An exposed phenylalanine, set on a helix beside a leucine and a methionine, is the landmark of this site on the PTS system mannose/fructose/N-acetylgalactosamine-transporter subunit IIB from Fannyhessea vaginae. The structures and outcomes below all come from computer models, and none has been checked at the bench.

Target: MSINVFRIDDRLIHGQVVTAWMNYADAQQVIVVDDKVAADAFQQTLLKMTTPKNILLKILSVNEAQVELQDEIKLRTIVIVRGPEQANAILFNNKVVNEINIGNMNMRPGKKRILDNLWLNDDEYKAMLDLIKKHIHLEYRTLPNDVPHDVDELLKGYAVN

Starting 86-residue minibinder: MEELVEKLKEFAKENGIKLSDSVIYKLAELVEELEEIIKSFDEDDEEFVERYFEIMAEVEDVFDKENLDYSYEIDNGKVEFYFYKL

Backbone model:
């Protein structure tokens, strides 16, 4: 029993895209890990209202996830984080996650565009390399039925500033 | 309102995006509405969720008509939009 999908999506739970992933994973639970959301009742309520009622929603800070994800997860679970730095922090002692789906990494000033919905800066690039060193395969696709891109290949075009 | 308009104009200029004044003012109005919802949020009253999604649908329509993609942040009750050419 494990994390069926580990997804990077800067929009966290966003409409039909997340529902498609929940169906793909036959999910019983979604764990959202984000320090700002964990401290913000407005954003927590939005996530509750956008999560299907038959899915258990858990919202954790990074520190809480570092503790909780050390234990065996019994439910079929999707974990969602905003970016690769959060994934690295959560998966510091990883033995169970072999693949991360990158669905959306938003534009922000200072990031370089790799694909339409894949923007990254130097720190995010370094975090992705660290995940790869942990033997985690990084794949990019928005929907489960899309053809995945191998992120290792995409990163070859990234130039550190 | 005036501060938001100037921030949006500056962002567009810095990123080579041409937006009419009417589009800029519409976006600033939508930011103000989002910030008011967040400021007056009452978790016992779920009507804010319906209003929030109505405003976000208008935001989406504005950016679609301009052939722009966007992202945004909510931090300490403030809303910041980032937008770019497709």
């Amino acid at each position: 029993m494990s994390i069926n999908v580990f997804r990077i999506d800067d929009r966290l739970i966003h409409g039909q895209v997340v529902t498609a992933w929940m169906n793909y994973a036959d999910a019983q639970q979604v764990i959202v890990v984000d320090d700002k959301v964990a401290a913000d009742a407005f954003q927590q309520t939005l996530l509750k209202m956008t999560t299907p009622k038959n899915i258990l929603l858990k919202i954790l800070s990074v520190n809480e996830a570092q503790v909780e994800l050390q234990d065996e997860i019994k439910l079929r679970t999707i974990v969602i984080v905003r970016g690769p730095e959060q994934a690295n922090a959560i998966l510091f002692n990883n033995k169970v996650v072999n693949e991360i789906n990158i669905g959306n990494m938003n534009m922000r000033p200072g990031k370089k565009r790799i694909l339409d919905n894949l923007w990254l800066n130097d720190d995010e690039y370094k975090a992705m390399l660290d995940l790869i060193k942990k033997h985690i395969h990084l794949e990019y696709r928005t929907l489960p039925n899309d053809v995945p891109h191998d992120v290792d290949e995409l990163l070859k075009g990234y130039a550190v500033n | 309102m005036e501060e938001l308009v100037e921030k949006l104009k500056e962002f567009a200029k810095e990123n080579g995006i041409k937006l009419s004044d009417s589009v800029i003012y519409k976006l600033a109005e939508l930011v103000e509405e989002l910030e008011e919802i967040i400021k007056s949020f009452d978790e016992d009253d779920e009507e804010f969720v319906e209003r929030y999604f109505e405003i976000m649908a208008e935001v989406e329509d504005v950016f679609d008509k301009e052939n722009l993609d966007y992202s945004y942040e909510i931090d300490n009750g403030k809303v910041e939009f980032y937008f770019y050419k497709l």

Every swap is in the binder, and each mutant is built on and compared with the reference, the best design so far.

The first mutant combines F41H and Y72A. Binder loop residue Phe41 rests on target Ala41, Phe42 and Thr45, while Tyr72 makes a backbone hydrogen bond to target Arg108. It scores level with the reference, which stays. His41 keeps only target Phe42 and Ala72 loses the bond, but new contacts elsewhere may compensate.

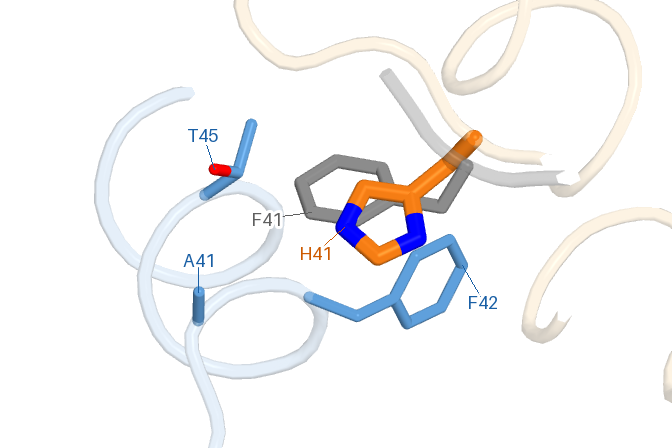
F41H (old side chain gray, new orange) with target Ala41, Phe42 and Thr45 in blue. Dashes in these pictures mark polar contacts in a single prediction; the text follows the consensus of the predictions, so the two can differ.

F41W changes the same ring, along with E73R and L86Q, where the old residues graze target Lys36 and Arg108, and Arg113, respectively. Predicted affinity is lower. Trp41 keeps the ring's contacts, so suspicion falls on Arg73, which pairs with target Asp10 but approaches the like charges of target Arg82 and Arg108.

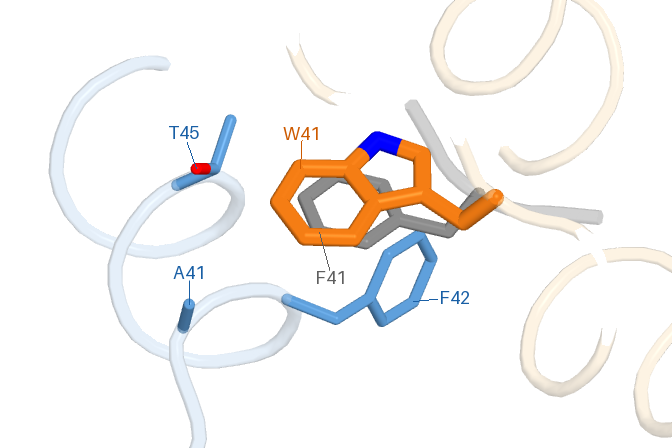
F41W with target Ala41, Phe42 and Thr45.

D75R replaces a salt-bridge partner of target Lys36, and Y84W enlarges a strand residue lying on target Met107 and Trp119. The score is essentially unchanged. Arg75 puts positive charge near that lysine, while Trp84 also reaches target Asn106, so a loss and a gain may cancel.

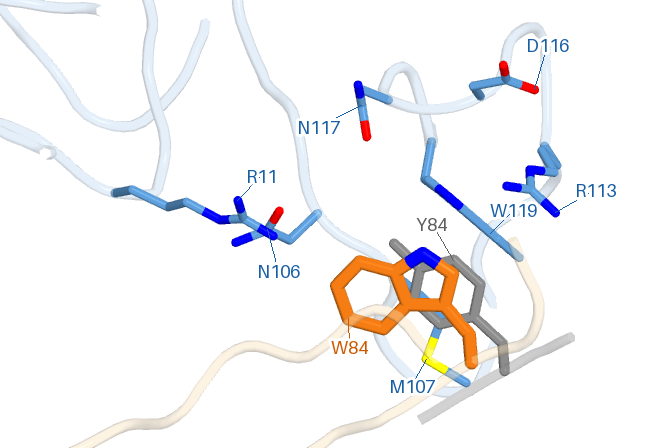
Y84W with target Asn106, Met107, Trp119 and neighbors.

Next come F41L, V49F and F83I. Besides the loop ring, these alter Val49, which sits against target Leu46 and Met49, and Phe83, which brushes target Met107. The mutant is far inferior by the score. No reliable binding pose emerges; crowding at position 49 is only a guess.

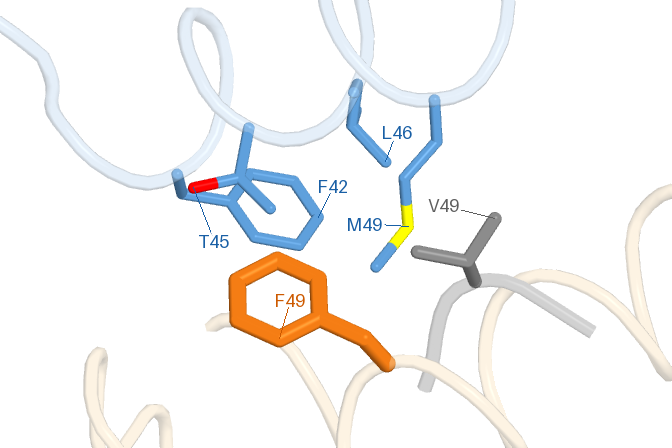
V49F with target Phe42, Thr45, Leu46 and Met49.

N15Q, D69K and L86P involve peripheral residues: Asn15 has no lasting contact, Asp69 skims target Arg11 and Asn117, and Leu86 skims target Arg113. Predicted affinity is higher, and this becomes the reference. Gln15 reaches target Met107, Lys69 lies against target Asp116, and Tyr84 gains a hydrogen bond to that aspartate's backbone. Lysine plausibly suits the acidic neighbor, though no swap is tested alone.

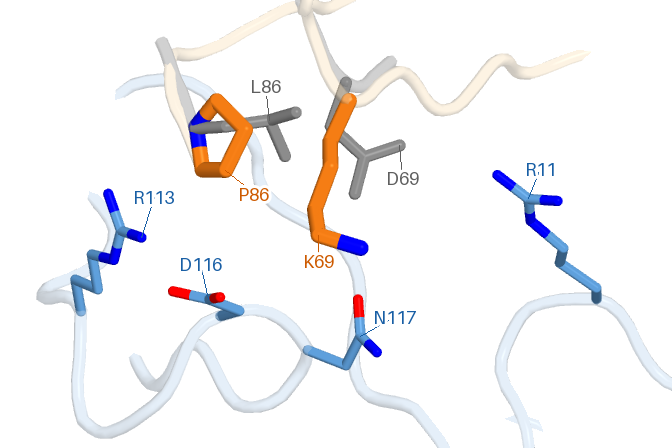
D69K and L86P with target Arg11, Arg113, Asp116 and Asn117.

F41M returns to the loop ring, joined by Y82A, where tyrosine covers target Arg108 and Pro109, and K85M, whose backbone bonds to target Arg113. This scores far below the reference. The backbone bond survives, but Met41 loses target Ala41 and Ala82 hardly reaches the target. Thinner packing in both regions is the likely cost.

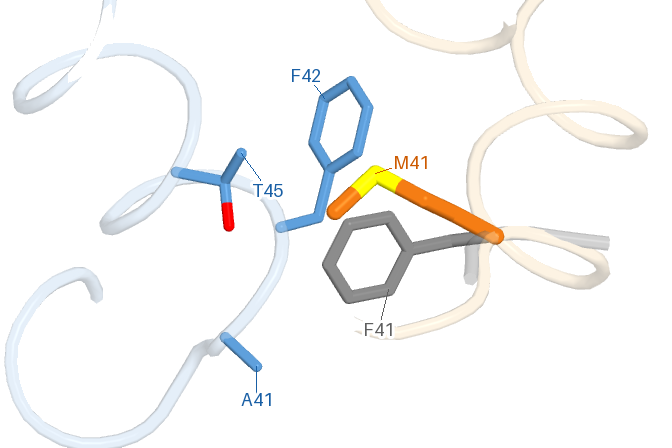
F41M with target Ala41, Phe42 and Thr45.

F41H is now paired with F53M, on the third helix, where Phe53 contacts target Leu46 and Thr50. The pair is inferior by the score. His41 again holds only target Phe42, and Met53 only target Leu46. Histidine was tolerated earlier, so methionine or the combined loss may be responsible.

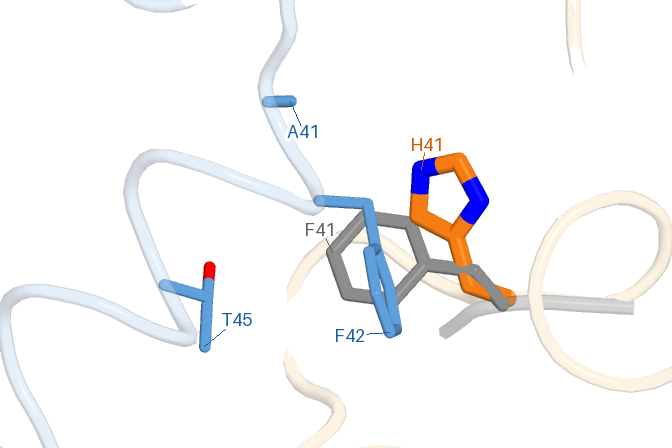
F41H with target Ala41, Phe42 and Thr45.

L34A shortens a residue with no regular target contact, while F48K replaces a ring touching target Phe42, Thr45 and Leu46. The mutant is superior by the score and takes over as reference. Neither new side chain holds the target, but binder Val49 now reaches target Phe42 and Thr45, and binder Glu50 meets target Met49. Removing bulk may let the helix settle closer.

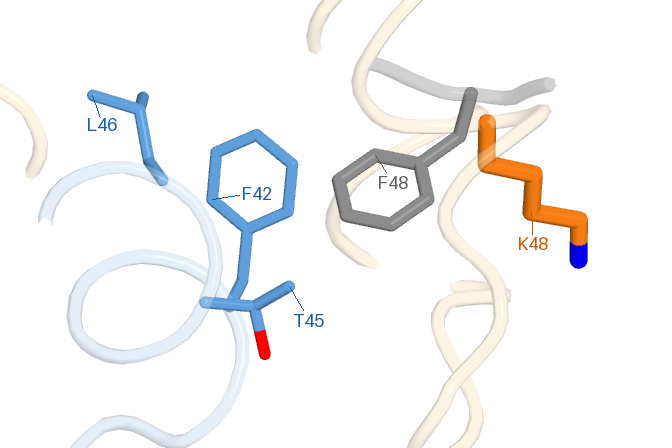
F48K with target Phe42, Thr45 and Leu46.

I38V trims a second-helix contact with target Phe42, and F53Y adds a hydroxyl to the ring now lying on target Leu46, Met49 and Thr50. Predicted affinity drops. Val38 keeps its partner; Tyr53 hydrogen-bonds to the backbone of target Leu46 but loses Met49. The bond may not repay burying a polar group.

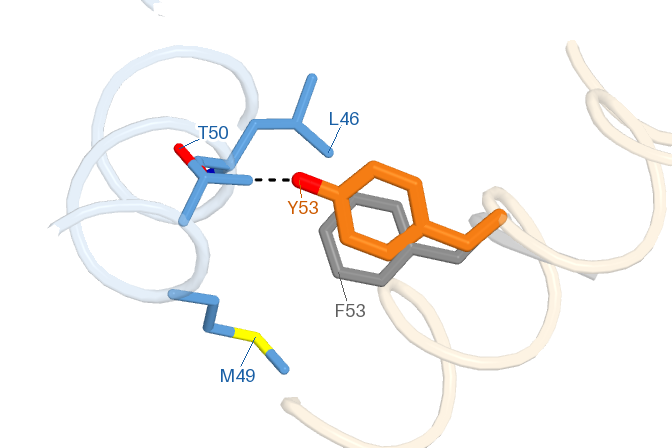
F53Y with target Leu46, Met49 and Thr50.

F53Y recurs with E46V and V49A. Binder Glu46 leans on target Met49, and binder Val49 spans target Phe42, Thr45, Leu46 and Met49. The result scores below the reference. Tyr53 keeps the ring's partners, but Ala49 retains only the methionine, which Val46 scarcely touches. Alanine is probably too small to fill the space.

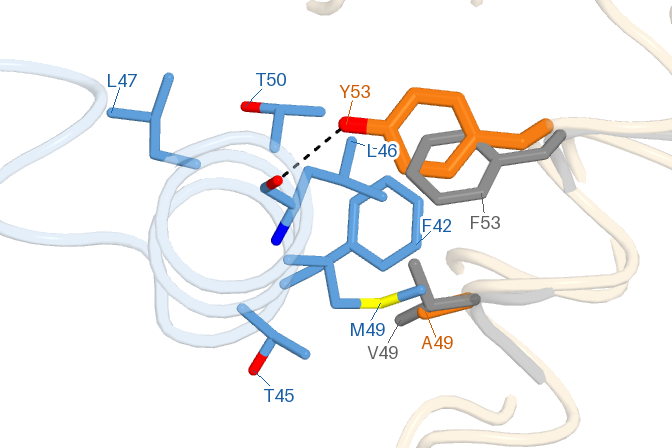
F53Y and V49A with target Phe42, Thr45, Leu46, Met49 and Thr50.

F11G removes a first-helix ring from target Met107 and Pro109, E14D changes a non-contacting residue, and F53L revisits the ring over target Leu46. Predicted affinity holds steady, and the reference stays. Gly11 loses contact and Leu53 keeps only target Leu46, so neither ring seems essential; binder Gln15, now against target Met107, may partly fill in.

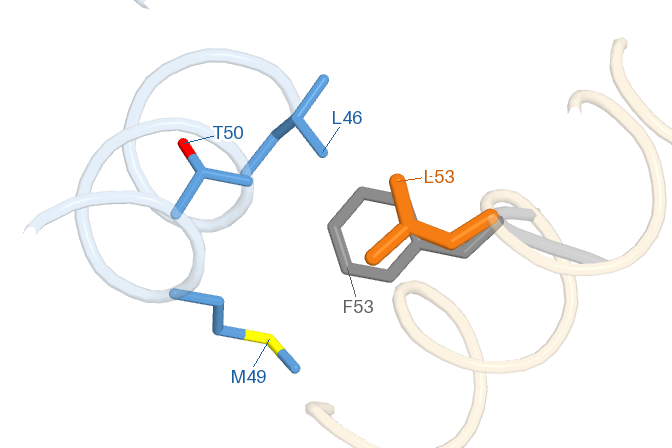
F53L with target Leu46, Met49 and Thr50.

Y70F alters a strand residue currently without firm contact, and Y82L replaces the cover over target Arg108 and Pro109. By the score, this is inferior. Leu82 keeps both partners and adds target Met107, although binder Ser71 loses its bond to that residue's backbone. A flat ring may fit arginine and proline better.

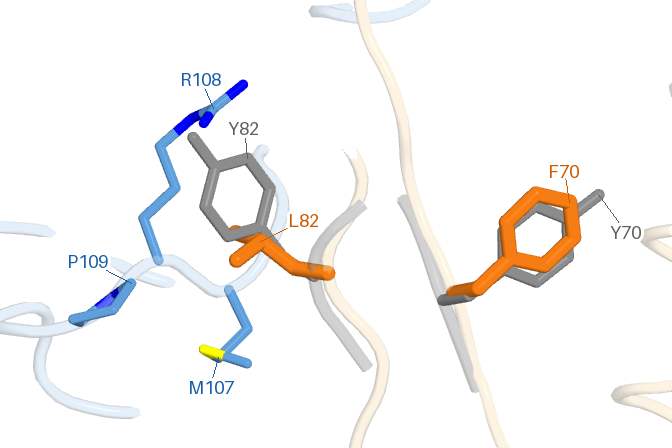
Y82L and Y70F with target Met107, Arg108 and Pro109.

E36N, away from the interface, accompanies F53L and S71D. Phe53 sits over target Leu46, while Ser71 touches target Asn106 and hydrogen-bonds to target Arg108 and the Met107 backbone. The mutant scores about the same and is not kept. Leucine is again tolerated. Asp71 forms salt bridges with target Arg11 and Arg108, perhaps offset by nearby target Asp10.

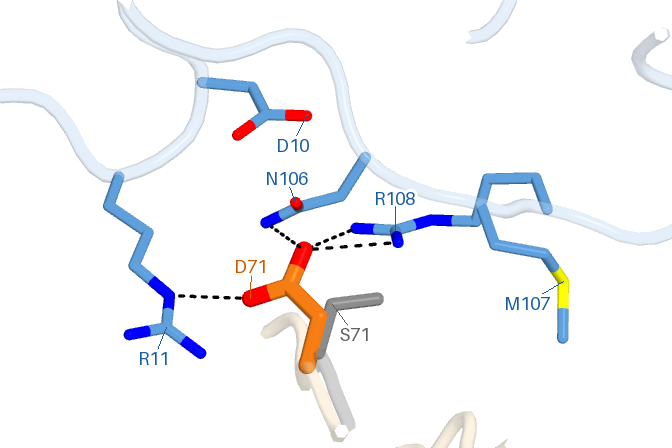
S71D with target Asp10, Arg11, Asn106, Met107 and Arg108.

With Q15R, I38L and E73A, the old residues respectively brush target Met107, press on target Phe42 and form a salt bridge with target Arg108. Predicted affinity is much lower. The model finds no convincing pose, so contacts cannot explain the drop.

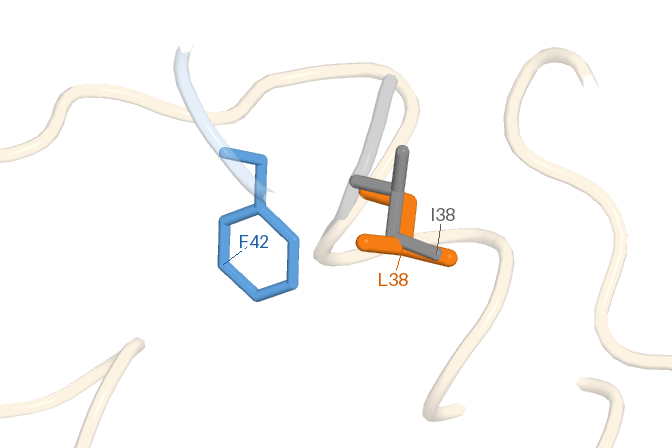
I38L with target Phe42.

Y82M and Y84R replace the tyrosines on target Arg108 and Pro109, and on target Met107, Arg113 and Trp119. They score below the reference. Met82 preserves its contacts, and Arg84 pairs with target Asp116 but sits near positive Arg113. Repulsion and the loss of aromatic surface may outweigh the salt bridge.

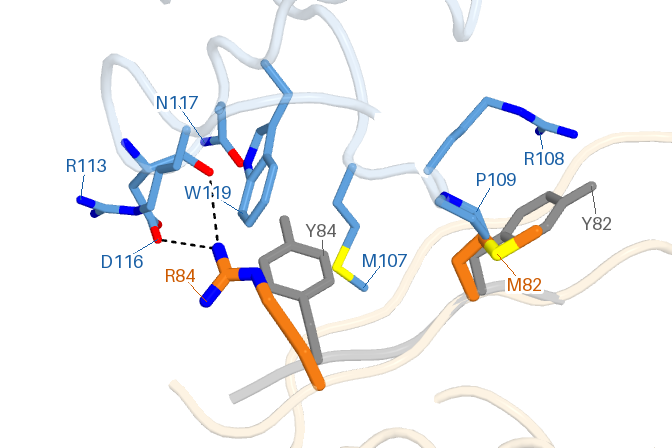
Y84R and Y82M with target Met107, Arg108, Pro109, Arg113, Asp116 and Trp119.

I38V and E46Q alter contacts with target Phe42 and Met49, while Y52E replaces a third-helix ring on target Phe42 and Leu46. Predicted affinity falls sharply. Val38 and Gln46 keep their partners, but Glu52 loses the leucine. A charge against this greasy patch is the likeliest cause.

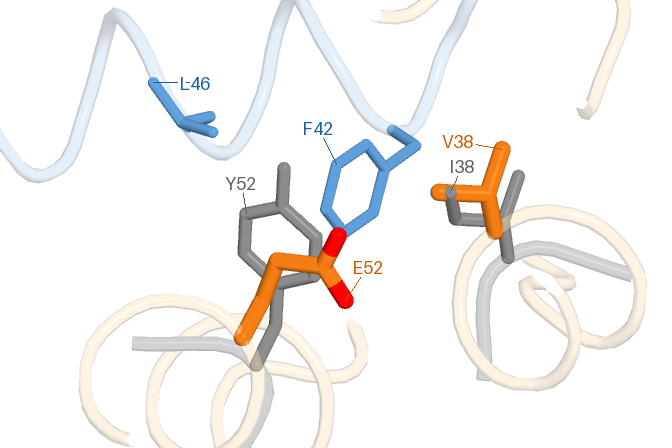
Y52E and I38V with target Phe42 and Leu46.

Q15M changes a glancing contact with target Met107, and Y84N shrinks the tyrosine spanning target Met107, Arg113 and Trp119. This mutant scores below the reference. Met15 makes no stable contact and Asn84 keeps only the methionine, suggesting that position 84 needs a broad side chain.

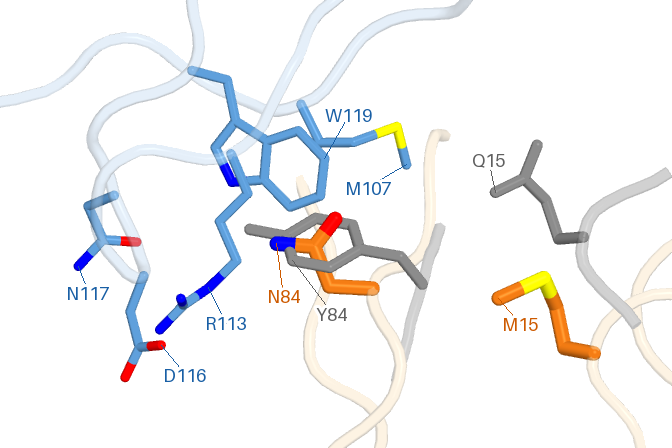
Y84N and Q15M with target Met107, Arg113, Trp119 and neighbors.

S71G removes the serine bonded to target Met107 and Arg108, and D75P the aspartate paired with target Lys36. The score is far inferior. Those interactions vanish, and binder Ile74 leaves target Gln43. Glycine and proline both favor strands poorly, so the backbone may suffer too.

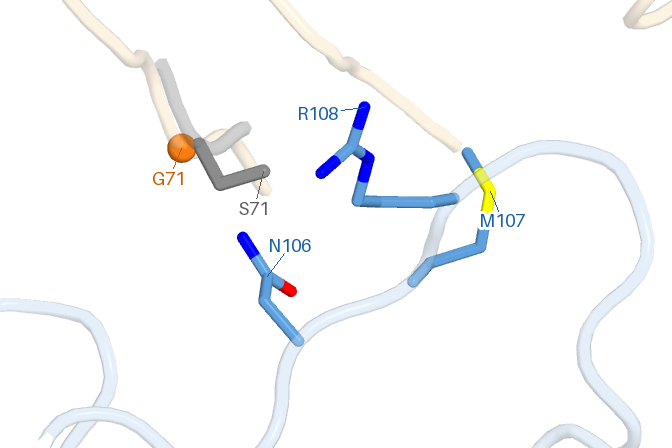
S71G with target Asn106, Met107 and Arg108.

The best design overall is the L34A and F48K mutant, which also carries N15Q, D69K and L86P. It scores above the start, with a confidently modelled interface.

Final sequence: MEELVEKLKEFAKEQGIKLSDSVIYKLAELVEEAEEIIKSFDEDDEEKVERYFEIMAEVEDVFDKENLKYSYEIDNGKVEFYFYKP

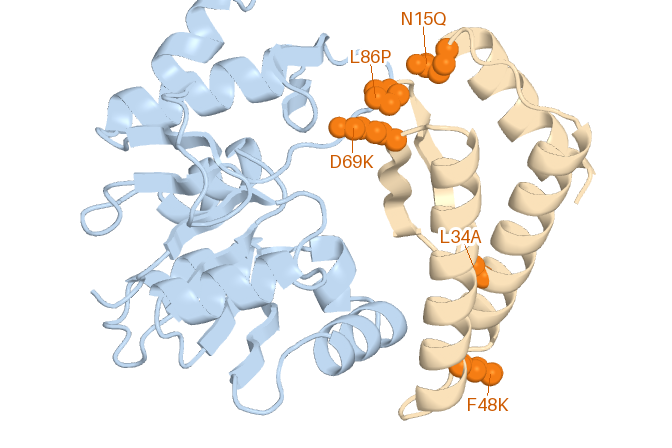
The final complex, with the target pale blue, the binder pale orange and side chains changed from the start as orange spheres.

The predictions favor a close, largely nonpolar fit over target Phe42, Thr45, Leu46 and Met49, supplied by binder Ile38, Phe41, Val49, Tyr52 and Phe53. Position 49 appears to suit valine's size, 52 an uncharged ring, and 53 phenylalanine or leucine, while 48 needs no ring. Against the target's loop from Asn106 to Pro109 and nearby Trp119, they favor aromatics at binder 82 and 84 and a small hydrogen-bonding side chain at 71. Acidic binder residues 73 and 75 complement target Arg108 and Lys36, although reversing 75 is tolerated alongside Y84W.

Since swaps come in groups, the cautions are inferences: avoid charge against the hydrophobic helix, arginine beside the target's arginines, small replacements for the strand tyrosines, and glycine with proline in the contacting strand.